Target, the sulfur carrier protein ThiS from Bacillaceae: MMIHVNGCQTNVPSDVRTMEQLMHYYELQAKSMIVELNKAIVNKDKYASTSLQNGDCIEFVHFVGGG

Starting nanobody, numbered sequentially along the chain: QVQLVESGGGLVQAGDSLRLSCAASGRTSNIKYMGWFRQALGKEREFVAVIRWDGGSTYYTDSVKGRFTISRDNAKNTVYLQMNSLKPEDTAVYYCARIDKYSDRGGRVIEAYIYWGQGTQVTVSS

In silico complex, binder last:
């Protein structure tokens, strides 16, 4: 399956089908993360139920708290 | 230079409502997100809510869902936090946060710089 992550085209294994699985594949933590799918923020509660499609545009934005 | 000015904090009783405001200035066409964090005494600053400036998509921490509403007025470059059904555990300094559009596309994760306001105290007594 081909997707875009932070504007870069990438291929992911066929068993990566949800946002939760994609985050696991990249070893990303949900903490302090804004996740976008096609310019809409995905709630953490919805990661497991958010299906990925060929051509999806995803952004992972880690925000650093406390300054 | 970016500036963020919060207002609306105060002392209230459990069950009350407050509305926080934060006005942004400086390169406001660059705003990608605005939001709210809070820091209780002796604790780390924690995420509360964020709104995407274009399109208005929102995200909330679990403990405030259904009680807090983030909104924006793009013409005034202002973000709001409507806080209903306040609880003593909501007591904290609330900080306005701004994340601008990024140009660095390296990696799988964008490490966002956050511009902070000075904070406004919210105290909820039981």
């Amino acid at each position: 399956m081909m997707i875009h992550v932070n504007g870069c085209q990438t291929n992911v294994p066929s068993d990566v089908r949800t946002m939760e699985q994609l985050m696991h594949y990249y070893e990303l933590q949900a903490k302090s993360m804004i996740v976008e799918l096609n310019k809409a923020i995905v709630n953490k509660d919805k990661y497991a139920s958010t299906s990925l499609q060929n051509g999806d545009c995803i952004e992972f934005v880690h925000f650093v708290g406390g300054g | 230079q970016v500036q963020l000015v919060e207002s609306g904090g105060g002392l209230v009783q459990a069950g009350d409502s407050l509305r926080l405001s934060c006005a942004a200035s400086g390169r406001t066409s660059n705003i990608k997100y605005m939001g709210w964090f809070r820091q209780a005494l002796g604790k780390e600053r924690e995420f509360v809510a964020v709104i995407r400036w274009d399109g208005g998509s929102t995200y909330y921490t679990d403990s405030v869902k259904g009680r807090f509403t983030i909104s924006r007025d793009n013409a005034k470059n202002t973000v709001y936090l409507q806080m209903n059904s306040l609880k003593p555990e909501d007591t904290a300094v609330y900080y306005c946060a701004r994340i601008d559009k990024y140009s660095d596309r390296g990696g799988r994760v964008i490490e966002a710089y956050i511009y902070w306001g000075q904070g406004t105290q919210v105290t909820v007594s039981s």

All structures and outcomes here are predictions from a structural model, plausible but untested by experiment.

## Candidate 1

What happens when the binder takes two substitutions, lysine 32 to histidine and isoleucine 110 to leucine?

Result: The candidate is a much poorer predicted binder, so the starting nanobody remains the working design. In CDR1, Lys32 forms a salt bridge with the target's Glu59, which the shorter, mostly neutral histidine only grazes. In CDR3, Leu110 keeps isoleucine's contacts, making the lost charge pair the likelier cause.

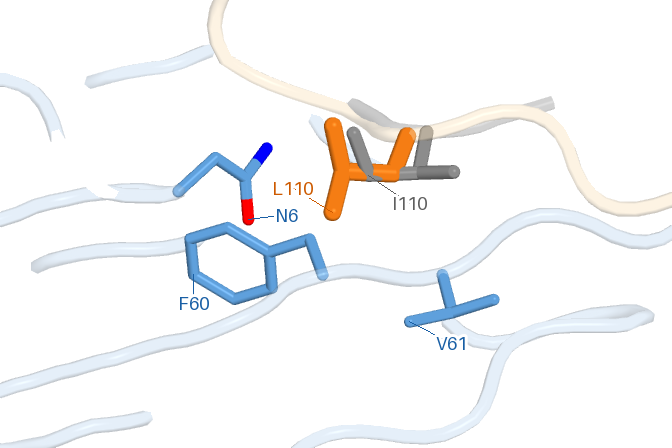
Isoleucine 110 to leucine, with the old side chain gray, the new one orange, and the target's Asn6, Phe60 and Val61 blue. In every panel, a dashed line is a polar contact in that particular model; only those that persist from model to model count as bonds in the text.

## Candidate 2

How does the binder fare with tyrosine 102 to lysine and arginine 108 to leucine, both in CDR3?

Result: It is predicted to bind worse. Tyr102's hydrogen bond to the target's Glu59 disappears, and lysine finds no lasting partner despite its complementary charge. Leu108 lies against the target's Tyr26 and Leu28, while the backbone hydrogen bond to target Asn6 passes from binder position 108 to Gly107.

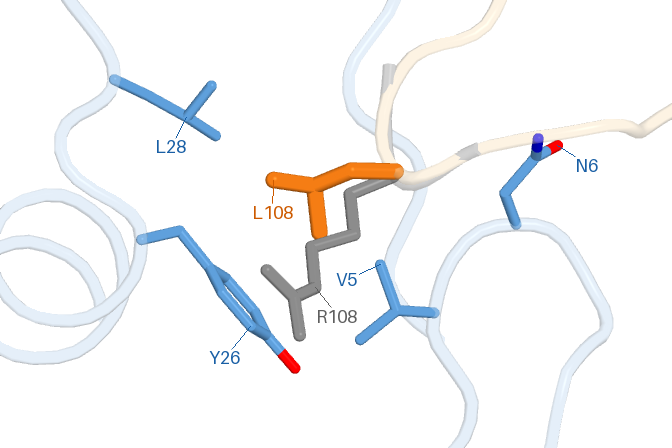
Arginine 108 to leucine, with the target's Val5, Asn6, Tyr26 and Leu28.

## Candidate 3

What follows from valine 50 to threonine and serine 57 to tyrosine in CDR2?

Result: The pair is predicted to weaken binding greatly. Ser57 fits against the target's Ala40 and Ile41 and hydrogen-bonds to the latter's backbone, whereas tyrosine merely brushes target Lys39. The ring may be too bulky for this close approach. Thr50 gains contact with target Ile41, apparently too little to compensate.

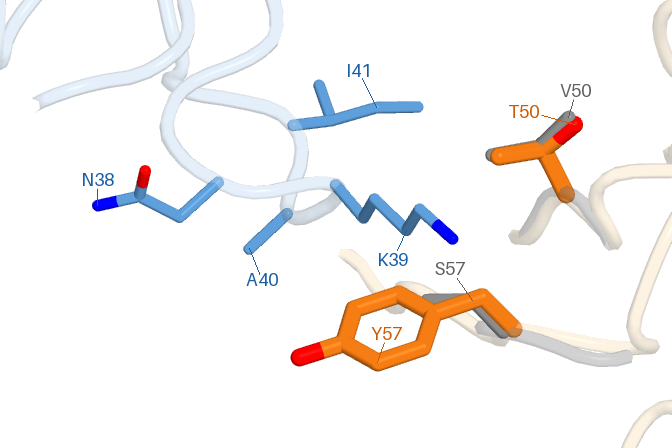
Serine 57 to tyrosine and valine 50 to threonine near the target's Lys39, Ala40 and Ile41, with the old binder laid onto the new pose.

## Candidate 4

How does CDR3 respond to arginine 108 to valine and alanine 112 to tryptophan?

Result: This is predicted to be very damaging, and no reliable binding arrangement emerges. In the working design, Arg108 contacts the target's Asn6 and Tyr26, and Ala112 pairs its backbone with that of target His62. A large indole could obstruct that pairing, though either substitution may be responsible.

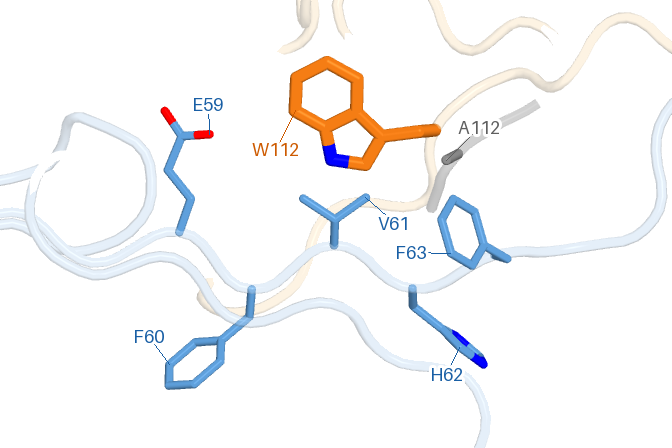
Alanine 112 to tryptophan, beside the target strand from Glu59 to Phe63.

## Candidate 5

What about tyrosine 59 to phenylalanine in CDR2, with isoleucine 110 to proline in CDR3?

Result: The candidate is predicted to bind far worse and cannot be placed with confidence. Ile110 makes backbone hydrogen bonds with the target's Phe60 and His62. Proline lacks the amide hydrogen such pairing needs, which probably matters more than removing the hydroxyl from the binder's Tyr59.

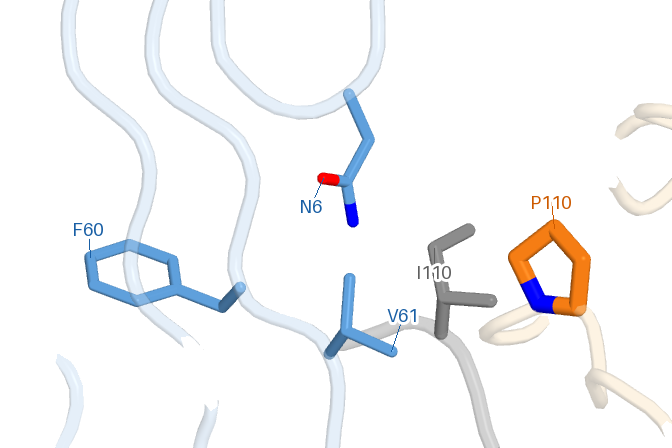
Isoleucine 110 to proline, laid onto the earlier design's pose beside the target's Asn6, Phe60 and Val61.

## Candidate 6

Where do serine 57 to aspartate and valine 109 to isoleucine leave the binder?

Result: It is a much poorer predicted binder. Asp57 loses serine's hold on the target's Ala40 and Ile41, perhaps because a charged carboxylate is costly to bury against backbone. In CDR3, Val109 touches the target's Leu28, Met33, Phe60 and His62. The larger isoleucine keeps only the first and last, suggesting a site sensitive to shape.

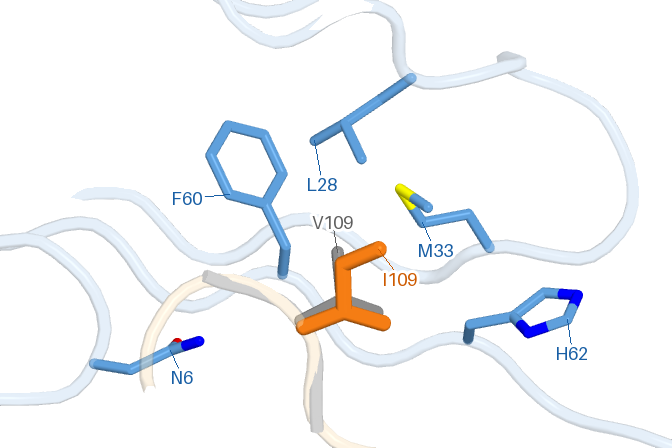
Valine 109 to isoleucine, with the target's Leu28, Met33, Phe60 and His62.

## Candidate 7

What is the effect of tyrosine 33 to isoleucine in CDR1 and valine 50 to aspartate in CDR2?

Result: Together they are predicted to weaken binding sharply, leaving no dependable model of the complex. Tyr33 covers the target's Ile34 and Ile41 and hydrogen-bonds to its Glu36. An isoleucine side chain cannot make that bond, and Asp50 would bring charge near the same hydrophobic patch, so both may contribute.

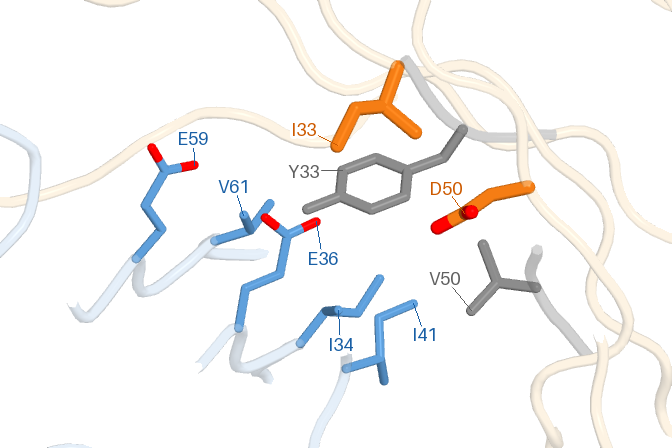
Tyrosine 33 to isoleucine and valine 50 to aspartate, with the target's Ile34, Glu36 and Ile41.

## Candidate 8

How do arginine 52 to lysine in CDR2 and isoleucine 110 to asparagine in CDR3 play out?

Result: The candidate is predicted to bind worse. Lys52 preserves the salt bridge to the target's Glu36 but no longer rests against its Lys39. Asn110 retains the backbone pairing yet loses contact with target Val61, a nonpolar neighbour that probably suits isoleucine better than a polar amide.

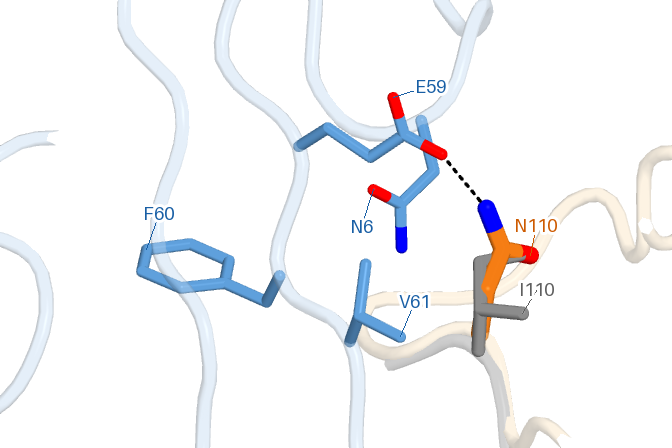
Isoleucine 110 to asparagine, with the target's Asn6, Glu59, Phe60 and Val61.

## Candidate 9

What if CDR3 combines tyrosine 102 to lysine with isoleucine 110 to threonine?

Result: The combination is predicted to be damaging. Thr110, branched like isoleucine, keeps the backbone pairing and the contact with target Val61, and hydrogen-bonds to target Asn6. Lys102 again has no stable partner. The cost could come from that lysine or from threonine's smaller nonpolar surface.

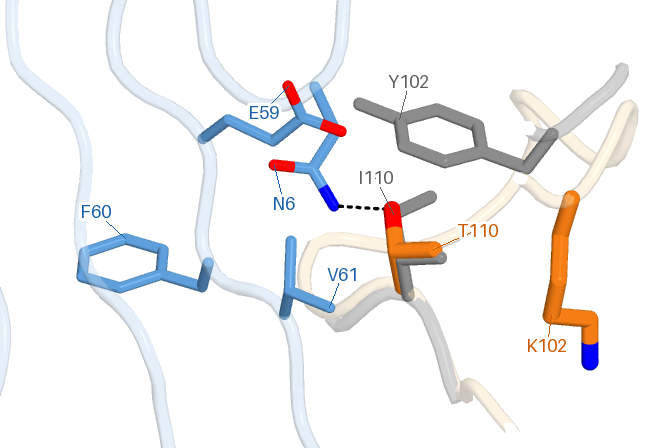
Isoleucine 110 to threonine and tyrosine 102 to lysine, with the target's Asn6, Glu59, Phe60 and Val61.

## Candidate 10

What comes of isoleucine 99 to leucine and alanine 112 to arginine in CDR3?

Result: The candidate is a far poorer predicted binder, with an uncertain position on the target. Ile99 only skims the target's Ile34 and Phe63, while Ala112 bonds to the backbone of its His62. As in candidate 4, a large residue at 112 may crowd the pairing, though neither candidate tests this alone.

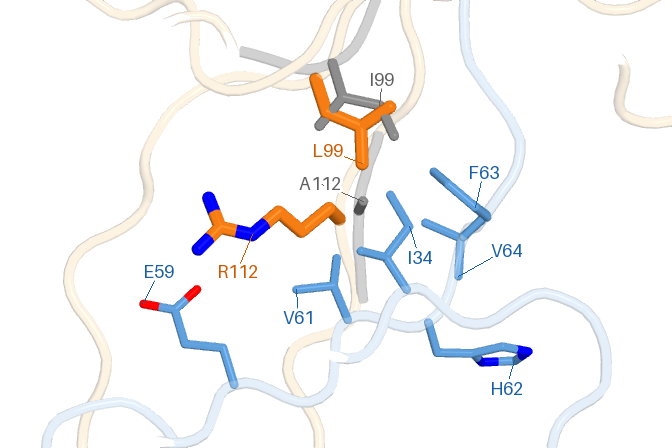
Alanine 112 to arginine and isoleucine 99 to leucine, with the target's Ile34, His62 and Phe63.

## Candidate 11

How does the binder fare with tyrosine 59 to alanine and tyrosine 102 to tryptophan?

Result: It is predicted to bind better and becomes the working design, carrying both substitutions forward. Ala59 still touches the target's Ile41 and Asn43, though not its Lys44, and the binder's Tyr60 gains a backbone hydrogen bond to target Asn43. A smaller side chain may let this stretch settle closer. Trp102 trades the hydrogen bond to target Glu59 for nonpolar contact with target Val61. Either substitution could account for the gain.

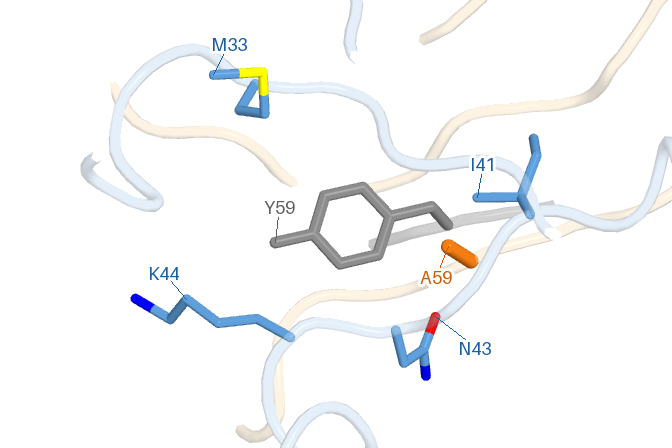
Tyrosine 59 to alanine, with the target's Met33, Ile41, Asn43 and Lys44.

## Candidate 12

What follows from tyrosine 33 to histidine in CDR1 and tyrosine 113 to arginine in CDR3?

Result: The pair is predicted to weaken binding greatly. His33 keeps the hydrogen bond to the target's Glu36 and the contact with its Ile34, but no longer reaches its Ile41. Arg113 gives up tyrosine's contact with target Gly65. Reduced packing at both sites is a plausible cause.

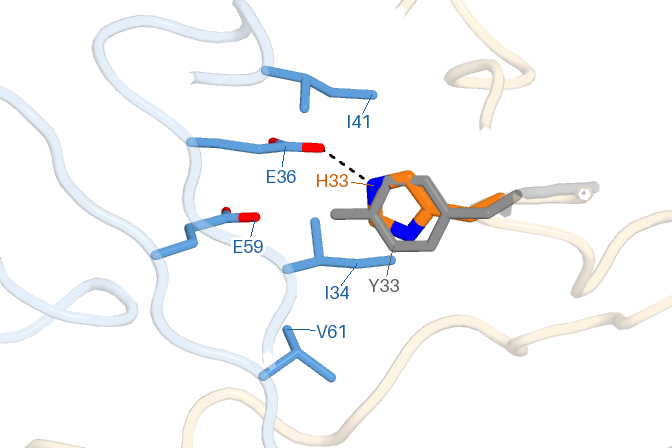
Tyrosine 33 to histidine, with the target's Ile34, Glu36 and Ile41.

## Candidate 13

How does CDR2 respond to serine 57 to aspartate and alanine 59 to valine?

Result: This is predicted to be highly damaging, and no convincing complex forms in the model. Ser57 and Ala59 both contact the target's Ile41. Aspartate may break serine's hydrogen bond there, as in candidate 6, and valine's branch may fit poorly where alanine sits.

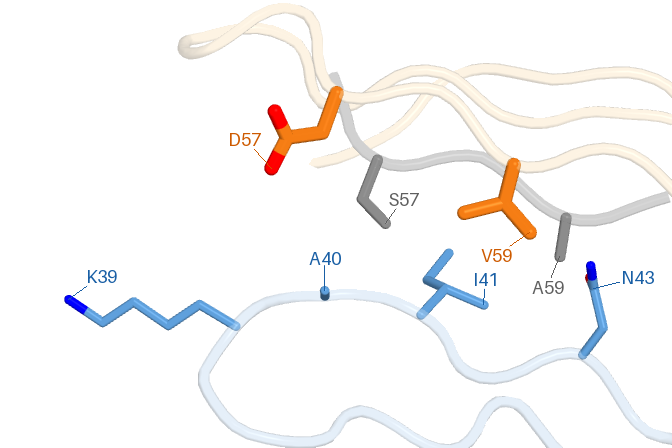
Alanine 59 to valine and serine 57 to aspartate, with the target's Lys39, Ala40, Ile41 and Asn43.

## Candidate 14

What about isoleucine 51 to phenylalanine in CDR2, with isoleucine 110 to valine in CDR3?

Result: The candidate is a poorer predicted binder. Phe51 loses only a marginal contact with the target's Ile41, and Val110 keeps all of isoleucine's partners. The contacts do not explain the decline.

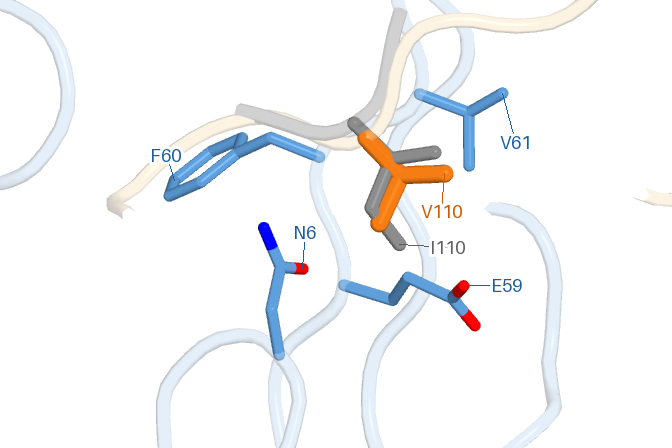
Isoleucine 110 to valine, with the target's Asn6, Glu59, Phe60 and Val61.

## Candidate 15

What happens with tyrosine 33 to asparagine in CDR1 and glycine 107 to aspartate in CDR3?

Result: The candidate is predicted to bind much worse. Asp107 preserves glycine's backbone hydrogen bond to the target's Asn6. Asn33, like histidine, bonds to target Glu36 but misses target Ile41. The repeated pattern suggests that the hydrogen bond is not enough without tyrosine's broad ring.

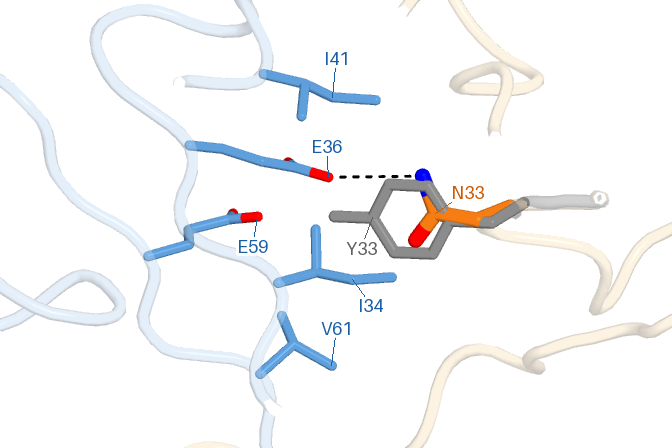
Tyrosine 33 to asparagine, with the target's Ile34, Glu36 and Ile41.

## Candidate 16

Where do valine 50 to glutamate and valine 109 to tryptophan leave the binder?

Result: They are predicted to weaken binding severely, and the binder has no trustworthy placement. Both valines occupy largely nonpolar sites, Val50 against the target's Ile41 and Val109 among its Leu28, Met33, Phe60 and His62. Glutamate probably buries a charge at the first, while tryptophan may overfill the second.

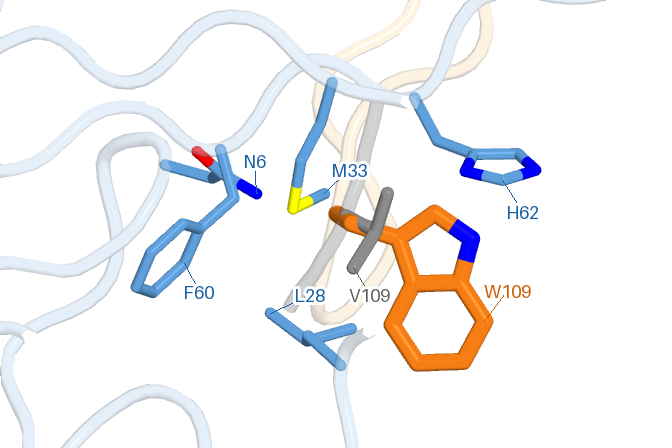
Valine 109 to tryptophan, with the target's Leu28, Met33, Phe60 and His62.

## Candidate 17

What is the effect of tryptophan 102 to leucine and aspartate 104 to glutamate in CDR3?

Result: The pair is predicted to be advantageous, and both enter the working design. Neither new residue touches the target consistently, so their own contacts offer no explanation. As Trp102's contact with target Val61 goes, the binder's Lys32 and Tyr33 take it up, and its Ile110 reaches target Glu59. The benefit may be indirect, although some contacts are also lost, including that of binder Ala59 with target Asn43.

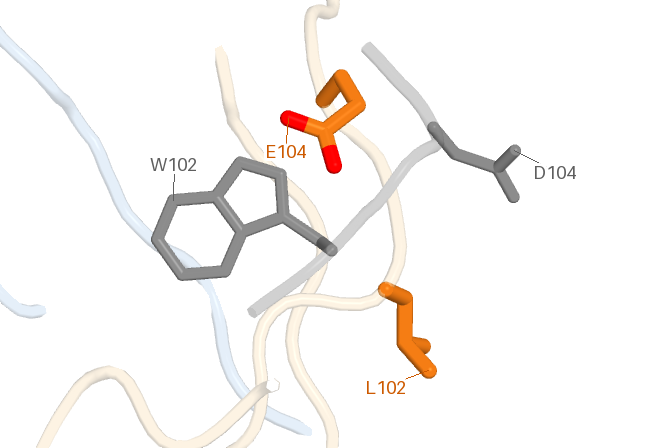
Tryptophan 102 to leucine and aspartate 104 to glutamate, with the old binder laid onto the new pose and no target residue close enough to draw.

## Candidate 18

What comes of tyrosine 33 to lysine in CDR1 and arginine 108 to valine in CDR3?

Result: The candidate is a far poorer predicted binder, without a reliable bound arrangement. Lysine could in principle pair with the target's Glu36, but is unlikely to replace a ring spanning its Ile34, Ile41 and Val61. Val108, also present in candidate 4, may give up arginine's contact with target Tyr26.

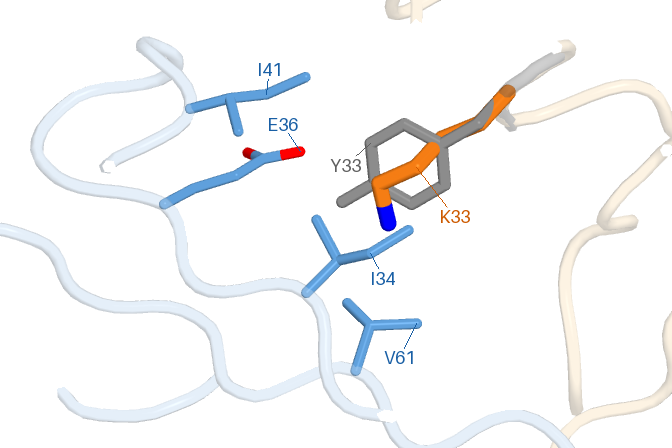
Tyrosine 33 to lysine, laid onto the earlier design's pose beside the target's Ile34, Glu36, Ile41 and Val61.

## What the predictions favor

The best predicted binder overall is candidate 17: QVQLVESGGGLVQAGDSLRLSCAASGRTSNIKYMGWFRQALGKEREFVAVIRWDGGSTAYTDSVKGRFTISRDNAKNTVYLQMNSLKPEDTAVYYCARIDKLSERGGRVIEAYIYWGQGTQVTVSS

It differs from the start by tyrosine 59 to alanine, tyrosine 102 to leucine and aspartate 104 to glutamate, and its interface is modelled with confidence.

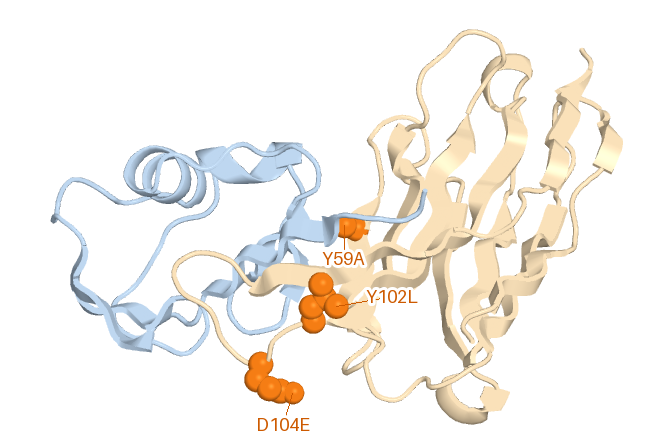
The whole final complex, with the target pale blue, the binder pale orange and the side chains that differ from the start as orange spheres.

The predictions favor a CDR3 that pairs with the target's backbone from Phe60 to Gly66, through the binder's Ile110, Ala112 and Ile114. Along this stretch they prefer compact, nonpolar valine at 109, isoleucine at 110 and small alanine at 112, with Arg108 lying against target Tyr26.

Elsewhere on the binder, they favor Tyr33, whose ring covers the target's Ile34, Ile41 and Val61, and positive Lys32 and Arg52 opposite the target's Glu59 and Glu36. Small, uncharged Val50, Ser57 and Ala59 suit the surface around target Ile41. The binder's Leu102 and Glu104 are favored together without gripping the target directly.

Because substitutions come in pairs, preferences at single positions remain inferences. With that limit, the predictions argue against replacing the binder's Tyr33, removing the charge at 32, placing acids at 50 or 57, using lysine at 102, enlarging 109 or 112, and putting proline or a polar side chain at 110.